Side-chain edits in a nanobody against a Cupriavidus DUF3077 protein

The target was a DUF3077 domain-containing protein from Cupriavidus.

Target sequence: MTDIEHDDLFRRVGYYDFRAYTQRTSNGLNQGFVLVLHHMMLGTVQSVFRAGKPQAQSAIALAMALEKLQHLVAIAAEDDLPLGSGEQSI

Starting nanobody, numbered sequentially along the chain: EVQLVESGGGLVQPGGSLTLSCAASGFTFSIYGMAWYRQAPGKKRELVAYITSGGVTVYMKSVKGRFTISRDNAKNSVYLQMNSLRAEDTAVYYCAANDPDYGDDYWGQGTLVTVSS

Modelled complex:
Amino acid sequence: MTDIEHDDLFRRVGYYDFRAYTQRTSNGLNQGFVLVLHHMMLGTVQSVFRAGKPQAQSAIALAMALEKLQHLVAIAAEDDLPLGSGEQSI
Amino acid sequence: EVQLVESGGGLVQPGGSLTLSCAASGFTFSIYGMAWYRQAPGKKRELVAYITSGGVTVYMKSVKGRFTISRDNAKNSVYLQMNSLRAEDTAVYYCAANDPDYGDDYWGQGTLVTVSS
């Protein structure tokens, strides 16, 4: 069973939820992000990953976020993610 | 010197298929995202499909399931396979390269696709 889909903005893998999204920057561009929720017995750890650089086209920023989401999902399927607060780099 | 050269446009009947090609030169193709845009008479240019350097694709809703963007980094080329063509797909199609460092996009000259009986 293949559980990876290129156009899926939301994925669940084990105790992780992933959501790709974009936000408008202060100078009118679009920045892609991936929100990661790691659900534990006593709470949820939230982390946000920046995907690429800001883009004039929101669809392009979203494609970058989807690529980042796929990358993070592949890591989570093999092992735990190295999560922390704030912006992450991997 | 950067060049993007589109080819493969033409006249096709509704329900038909075409493959557009874009040959790129003058930049490091493998690190750029690549796009197809189109512009119909009297309308603004719109993004049709985009492919990241890593192969992730996004499509406009009206073409999803009918069009497929792909790239061949060895040939410095990006393609648009267009199936189940409709009259509303008639437009000039442009290849574009998205500058990874906030630079301007590079654009081709366009190739005309006409879908008509």

Nothing was measured at the bench; all structures and effects on binding were computed predictions.

1. With T57Q/D101W, affinity was predicted to fall below that of the starting design, the first reference. In the binder, Thr57 of CDR2 had made no lasting target contact, and Asp101 of CDR3 had only grazed target Lys53. The candidate could not be placed reliably on the target, and these sparse contacts did not explain the loss.

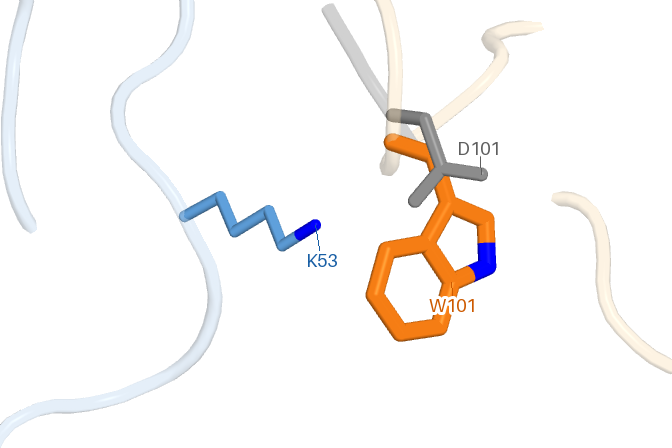
D101W laid onto the earlier pose near target Lys53, with the old side chain in gray, the new one in orange and the target in blue. These views use one predicted model apiece and draw its polar contacts as dashes; a bond that most other predictions lack is treated as absent in the text.

2. In the D101W variant, predicted recognition was far poorer than in the reference, with no dependable pose. Exchanging a small carboxylate for a bulky indole was thus damaging without any edit at binder position 57. Asp101 may have offered a charge complementary to target Lys53, or helped to shape CDR3.

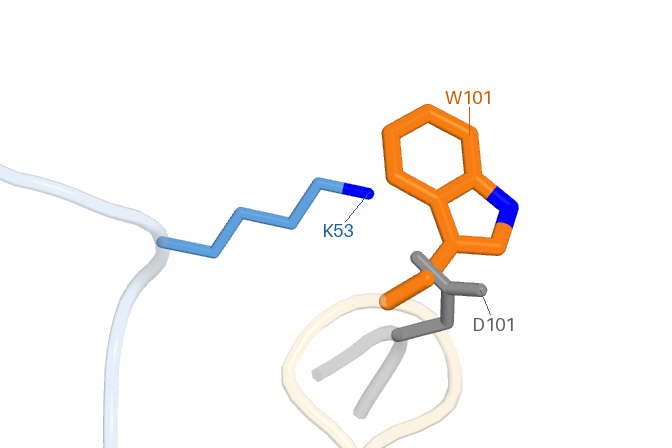
D101W laid onto the earlier pose, beside target Lys53.

3. For V58L/Y102F, the computed verdict was neutral, and neither edit was kept. In CDR2, Val58 had rested on target Ala59 and Ala63, whereas leucine met Ala59 and Ile4. In CDR3, Tyr102 had lain against target Leu29, whereas phenylalanine merely brushed Lys53. Binder Lys64 gained a salt bridge to target Glu5 and a hydrogen bond to Asp3, and binder Pro100 a backbone bond to target Lys53. Gains and losses apparently balanced.

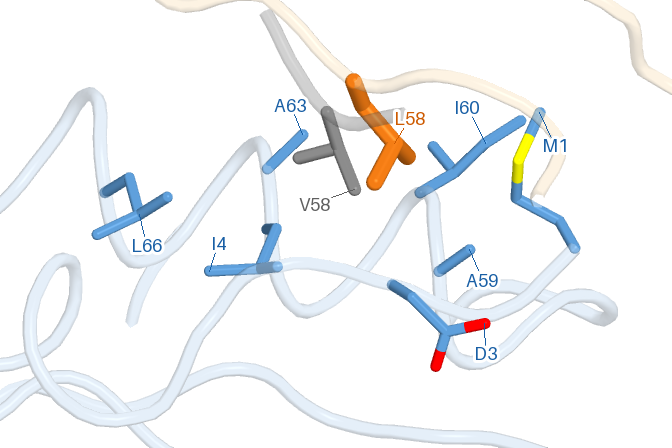
V58L among target residues including Ile4, Ala59 and Ala63.

4. T52Y/N98Y was predicted to be a large setback. Binder Thr52 in CDR2 had touched target Ala63 and hydrogen-bonded to Glu67, while Asn98 in CDR3 had bonded to target Gln55. No credible complex emerged with tyrosines in their place. The rings may have been too large for these short polar contacts, although their separate effects were unresolved.

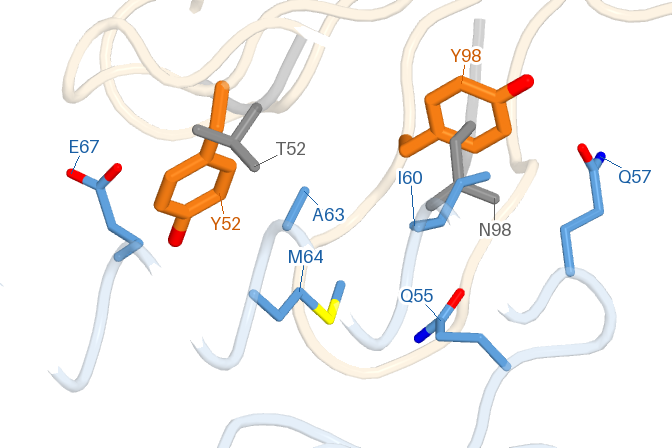
T52Y/N98Y with target residues including Gln55, Ala63 and Glu67.

5. With T52Y alone, affinity was expected to drop sharply, and the pose was again uncertain. This edit therefore sufficed for a large loss. Threonine had set a compact side chain against Ala63 of the target helix while bonding to Glu67; tyrosine also has a hydroxyl, but probably held it too far out to do the same.

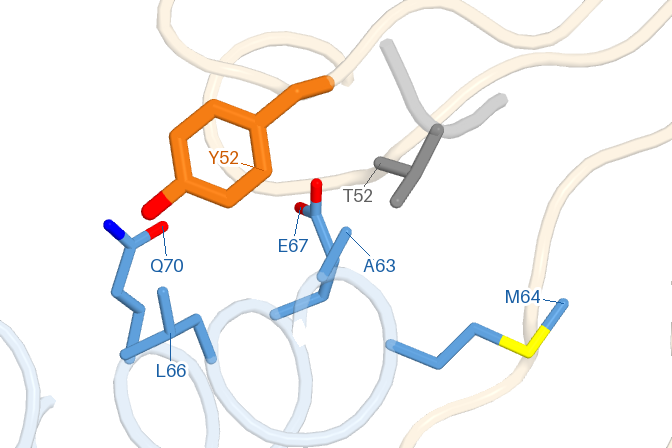
T52Y beside target Ala63, Met64, Leu66, Glu67 and Gln70.

6. In the Y50A variant, modelled recognition was about equal to that of the reference, which was retained. Tyr50 in CDR2 had covered target Ile60 and Ala63, while alanine scarcely reached Ile60. That the ring could be removed at so little cost suggested that its packing contributed less than its size implied.

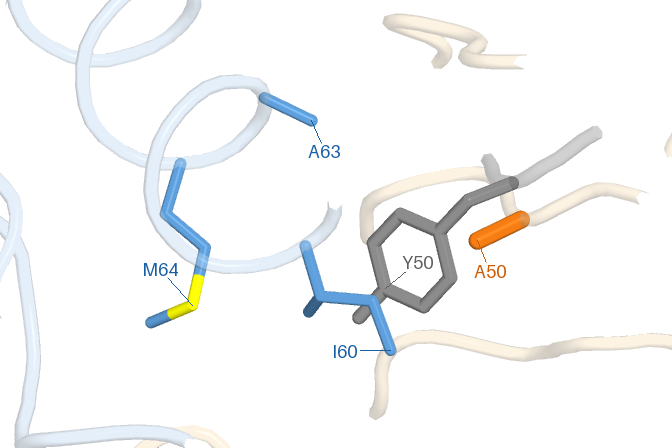
Y50A opposite target Ile60, Ala63 and Met64.

7. For Y50I/Y102H, the predicted verdict was unfavorable. The binder gave up the tyrosines that had met target Ile60 and Ala63 at one site and Leu29 at the other, and no reliable pose remained. Since alanine had been tolerated at position 50, loss of that ring seemed an insufficient cause; the branched isoleucine or the polar histidine may have fitted badly.

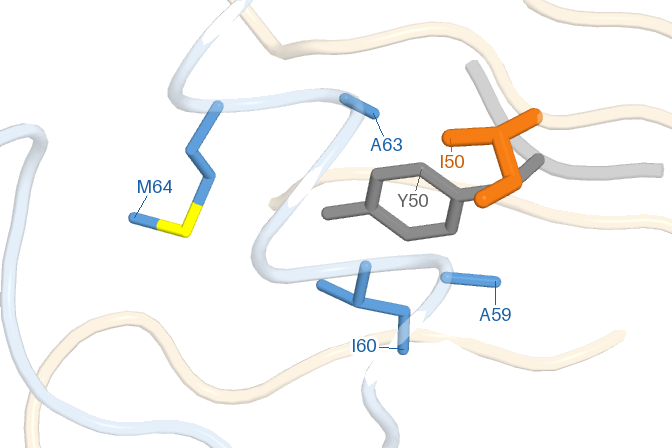
Y50I with target Ala59, Ile60, Ala63 and Met64.

8. V58Y was a setback in the prediction. Binder Val58 had sat against target Ala59 and Ala63, a helical turn apart, whose methyl groups allow a small aliphatic partner to approach closely. Tyrosine plausibly needed more room than this patch offered, though the candidate's placement was too uncertain to establish a clash.

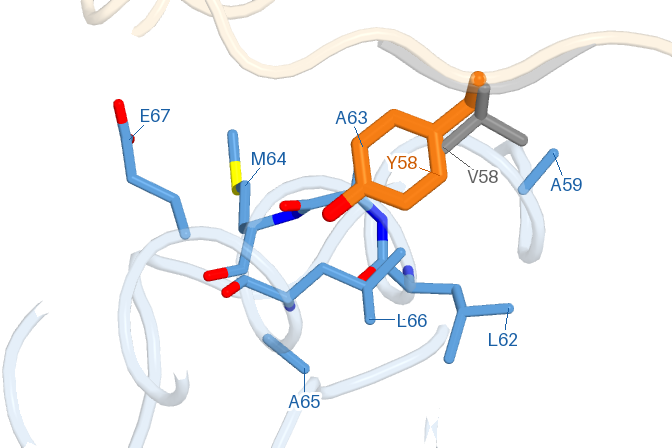
V58Y laid onto the earlier pose, near target residues including Ala59, Leu62 and Ala63.

9. With Y50Q/Y102D, affinity was predicted to decrease greatly, and no trustworthy pose was found. Both binder tyrosines had faced nonpolar target residues, Ile60 and Ala63 for Tyr50 and Leu29 for Tyr102. An amide and a carboxylate are costly to strip of water against such surfaces, so either edit could have contributed.

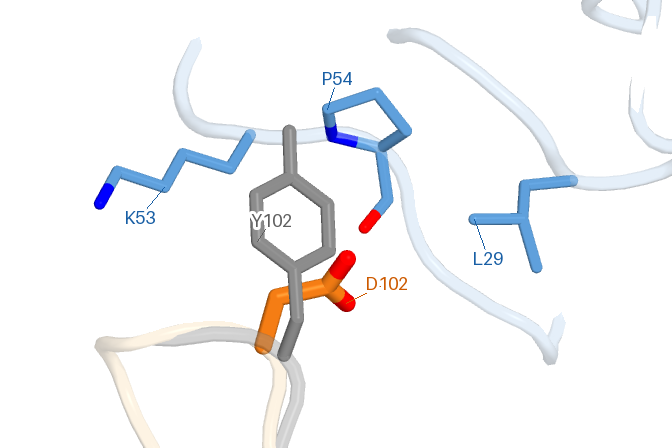
Y102D laid onto the earlier pose, with target Leu29, Lys53 and Pro54.

10. In the S53R/N98H variant, predicted recognition was improved, and this candidate became the reference. Arg53 in CDR2 only skimmed target Glu67, as serine had. His98 in CDR3 lacked the asparagine's hydrogen bond to target Gln55 and lightly touched Ile60. The gains lay elsewhere: binder Leu47 met target Gln57, binder Lys64 formed a salt bridge with target Glu5, and the backbone of binder Asp99 bonded to target Lys53. The benefit may have been indirect and could not be assigned to either edit.

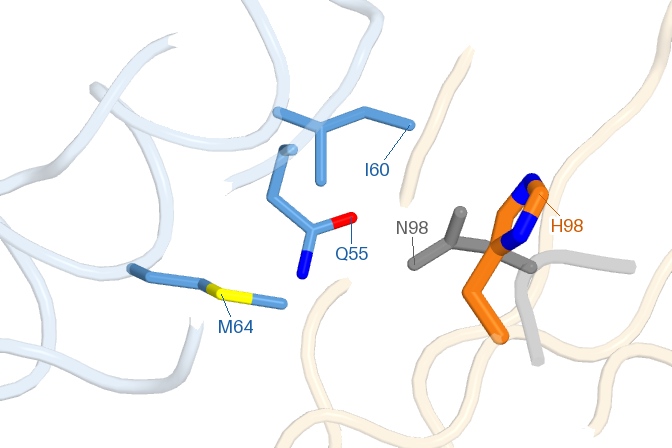
N98H with target Gln55, Ile60 and Met64.

11. For T52V/Y59N, the computed verdict was strongly unfavorable. In CDR2, Val52 preserved the packing against target Ala63 and Glu67 but lost the hydrogen bond to Glu67. Binder Asn59 added hydrogen bonds to target Asp3, where tyrosine had only packed. Bonding to target Lys53 passed from binder Asp99 and Pro100 to Asp101, and binder Leu47 left target Ile60. Because valine nearly matches threonine in shape, the missing hydroxyl was a plausible cause, although the paired edit prevented a firm attribution.

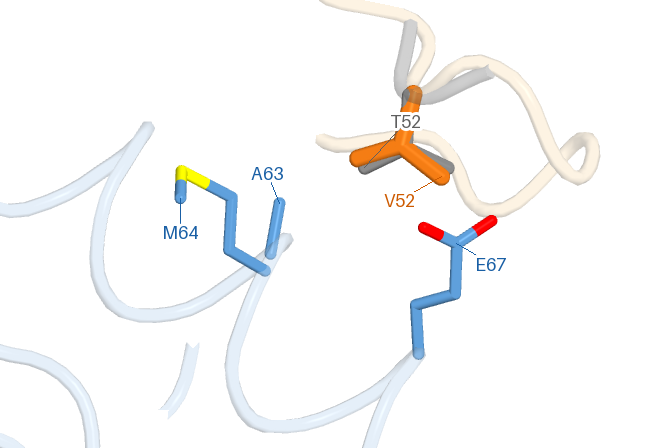
T52V facing target Ala63, Met64 and Glu67.

12. T52I/Y102F was predicted to be a severe setback and yielded no convincing pose. Binder Tyr102 had only a glancing contact with target Lys53 in this reference, and phenylalanine there had earlier been part of a neutral pair. Suspicion therefore fell on binder Ile52, which was larger than threonine and had no hydroxyl for target Glu67.

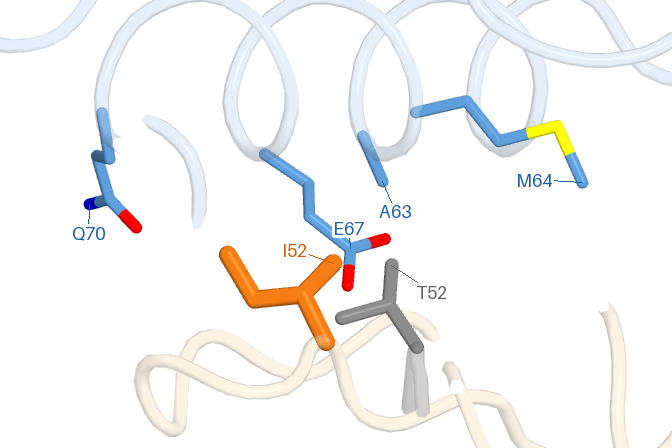
T52I with target Ala63, Met64, Glu67 and Gln70.

13. With V58L alone, affinity was expected to decrease. Valine had by now spanned target Ile4, Ala59 and Ala63, and leucine lost Ala63. Binder Leu47 also parted from target Gln57 and Ile60, and binder Val56 from target Ala63. New contacts, including a salt bridge from binder Lys64 to target Asp8, did not compensate. The longer side chain may have loosened the fit to the helix, a cost not evident alongside Y102F in the starting design.

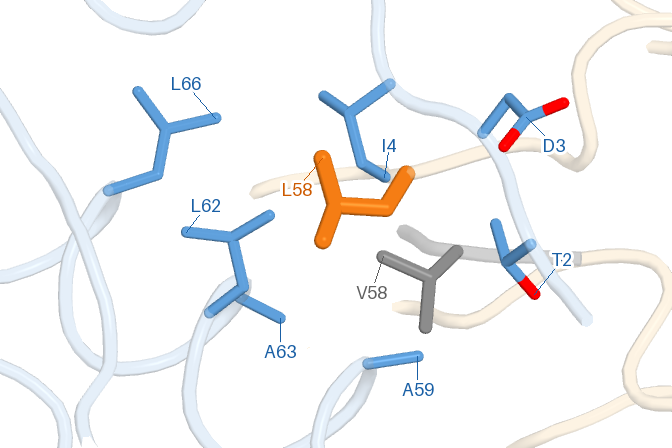
V58L surrounded by target residues including Ile4, Ala59, Leu62 and Ala63.

14. In the D101S variant, modelled recognition was far poorer than in the reference. Binder Asp101 had barely reached target Lys53, and serine made no persistent contact. With both a small and a large replacement faring badly, bulk alone was an unlikely explanation. The carboxylate may have mattered through longer-range attraction or loop conformation, but the contacts did not settle this.

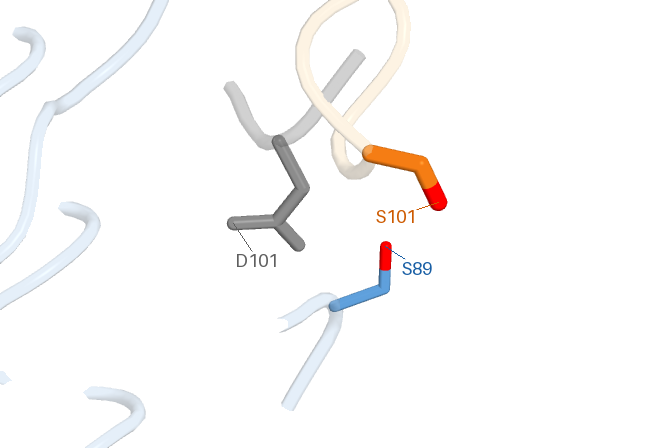
D101S with the old binder laid onto the new pose, and target Ser89 drawn.

15. For Y102I/G103D, the predicted verdict was favorable, and both CDR3 edits entered the reference. Both original residues had only brushed target Lys53. Ile102 made no steady contact, whereas Asp103 lay against target Gln55 and hydrogen-bonded to the backbone of Ala56. Binder Tyr37 engaged target Gln57 and binder His98 packed against target Ile60, while binder Leu47, Val56 and Tyr59 lost some packing. A carboxylate suits an exposed backbone amide and may have anchored this target loop, though neither edit was tested alone.

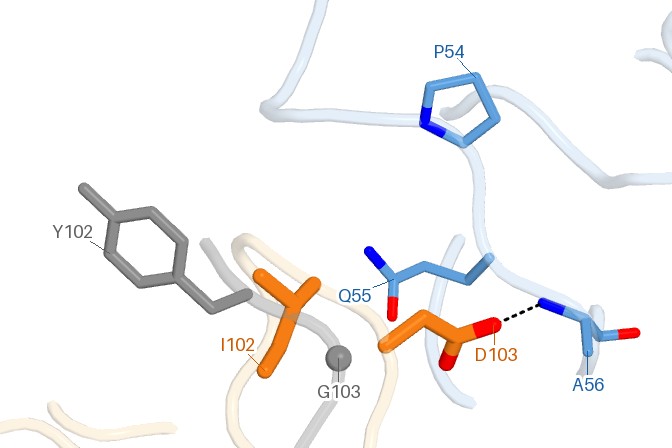
Y102I/G103D with the old binder laid onto the new pose, beside target Pro54, Gln55 and Ala56.

16. D105F was predicted to be an improvement and was carried forward. Asp105 in CDR3 had had no stable partner on the target, whereas phenylalanine settled against target Ile60, probably shielding that hydrophobic side chain from water. In the binder framework, Met60 gained packing with target Thr2 and Lys61 a backbone hydrogen bond with target Asp3, which binder Lys64 no longer packed against. Here the gain belonged to a single edit.

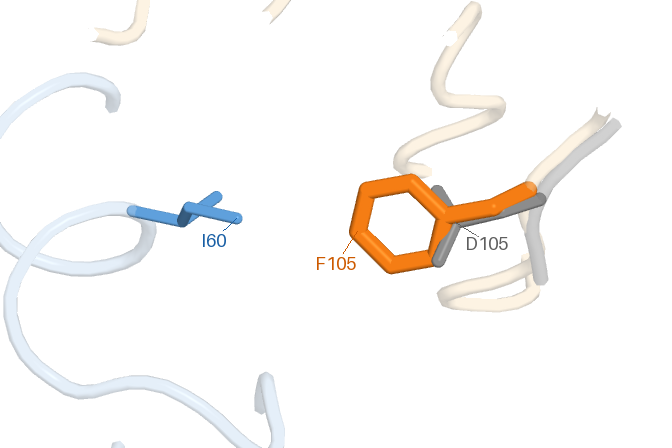
D105F beside target Ile60.

17. With D103Y/F105S, computed affinity fell steeply. Binder Tyr103 lay on target Leu29 and Pro54 instead of engaging Gln55 and Ala56, and binder Ser105 lost the contact with target Ile60. The pose shifted, and framework contacts with target Gln57, Thr2 and Asp3 were lost, although a salt bridge to Glu5 formed. The result was consistent with Asp103 and Phe105 holding CDR3 in place, without separating their roles.

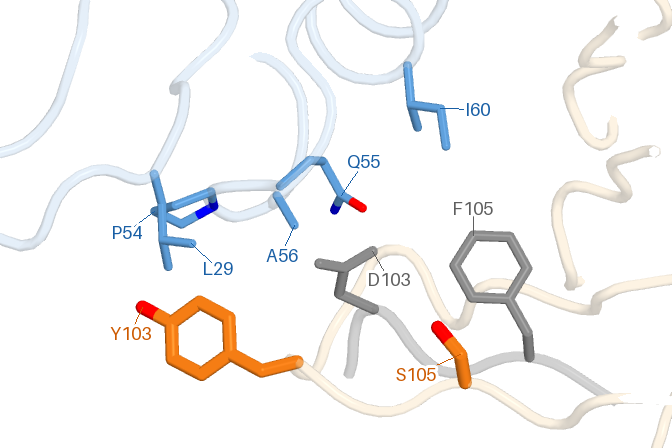
D103Y/F105S with target Leu29, Pro54, Gln55, Ala56 and Ile60.

18. In the Y50M/V56R variant, predicted recognition was much poorer, and the complex could not be modelled with confidence. In CDR2, Tyr50 had contacted target Ile60 and Ala63, and Val56 had contacted target Leu66 and Glu67. Despite the nearby glutamate, a long, charged arginine may have been a poor substitute for compact packing, though methionine could have shared the blame.

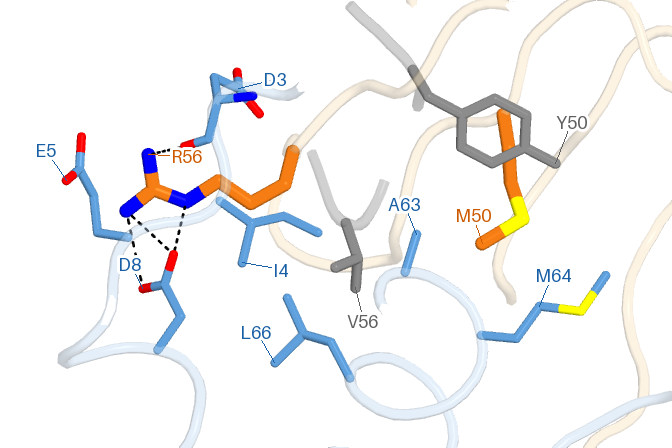
Y50M/V56R with target residues including Glu5, Asp8, Ala63 and Leu66.

19. S30P/R53S was predicted to be a major setback, with no well-defined pose. Ser30 in CDR1 had lacked a steady target contact, and Arg53 in CDR2 had only grazed target Glu67, so direct contacts explained little. Proline may have distorted its loop, or removing arginine may have weakened an attraction to the glutamate.

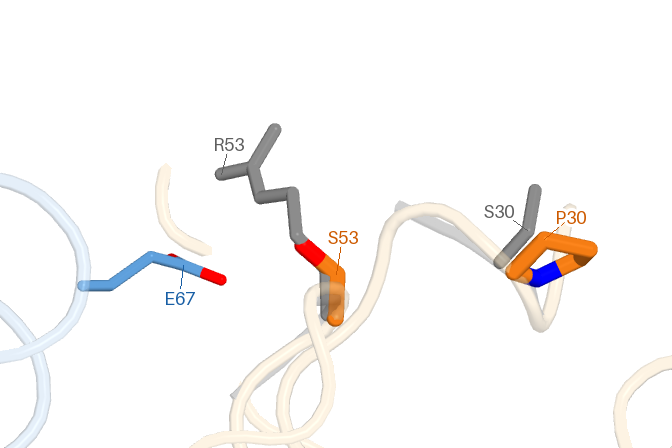
S30P/R53S laid onto the earlier pose, near target Glu67.

The best design was candidate 16, which carried S53R/N98H/Y102I/G103D/D105F. It was predicted to bind far better than the starting nanobody, through a confidently modelled interface.

Final sequence: EVQLVESGGGLVQPGGSLTLSCAASGFTFSIYGMAWYRQAPGKKRELVAYITRGGVTVYMKSVKGRFTISRDNAKNSVYLQMNSLRAEDTAVYYCAAHDPDIDDFYWGQGTLVTVSS

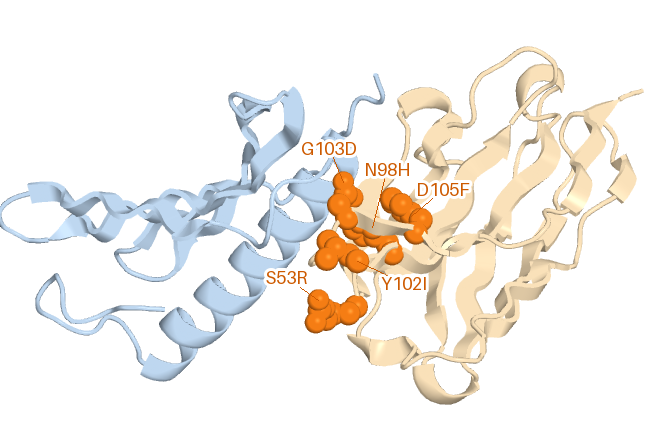
The whole final complex, with the target in pale blue, the binder in pale orange and the side chains that differ from the start as orange spheres.

Along the target helix, the predictions favored compact CDR2 side chains: Thr52, with a hydroxyl for target Glu67; Val56, against target Leu66 and Glu67; and Val58, against target Ile4, Ala59 and Ala63. The backbone of binder Gly54 also bonded to that glutamate. Binder Tyr50 covered target Ile60 and Ala63, although alanine served about as well in the starting design.

In CDR3, they favored an aromatic residue at 105 for target Ile60 and polar partners for the adjoining target loop. In the final model His98 bonded to target Gln55 and Asp103 to the backbone of target Ala56, these residues having arrived together with Arg53 and Ile102, respectively. Binder Pro100 bridged target Gln55 and Met64. The framework completed the interface, with Tyr37 on target Gln57, and Met60, Lys61 and Lys64 along the target's N-terminal segment.

The predictions argued against enlarging binder positions 52 or 58, and against replacing Asp101 despite its slight contact. On the weaker evidence of paired edits, they also disfavored removing the hydroxyl at 52, placing arginine at 56, and giving up Asp103 and Phe105 together.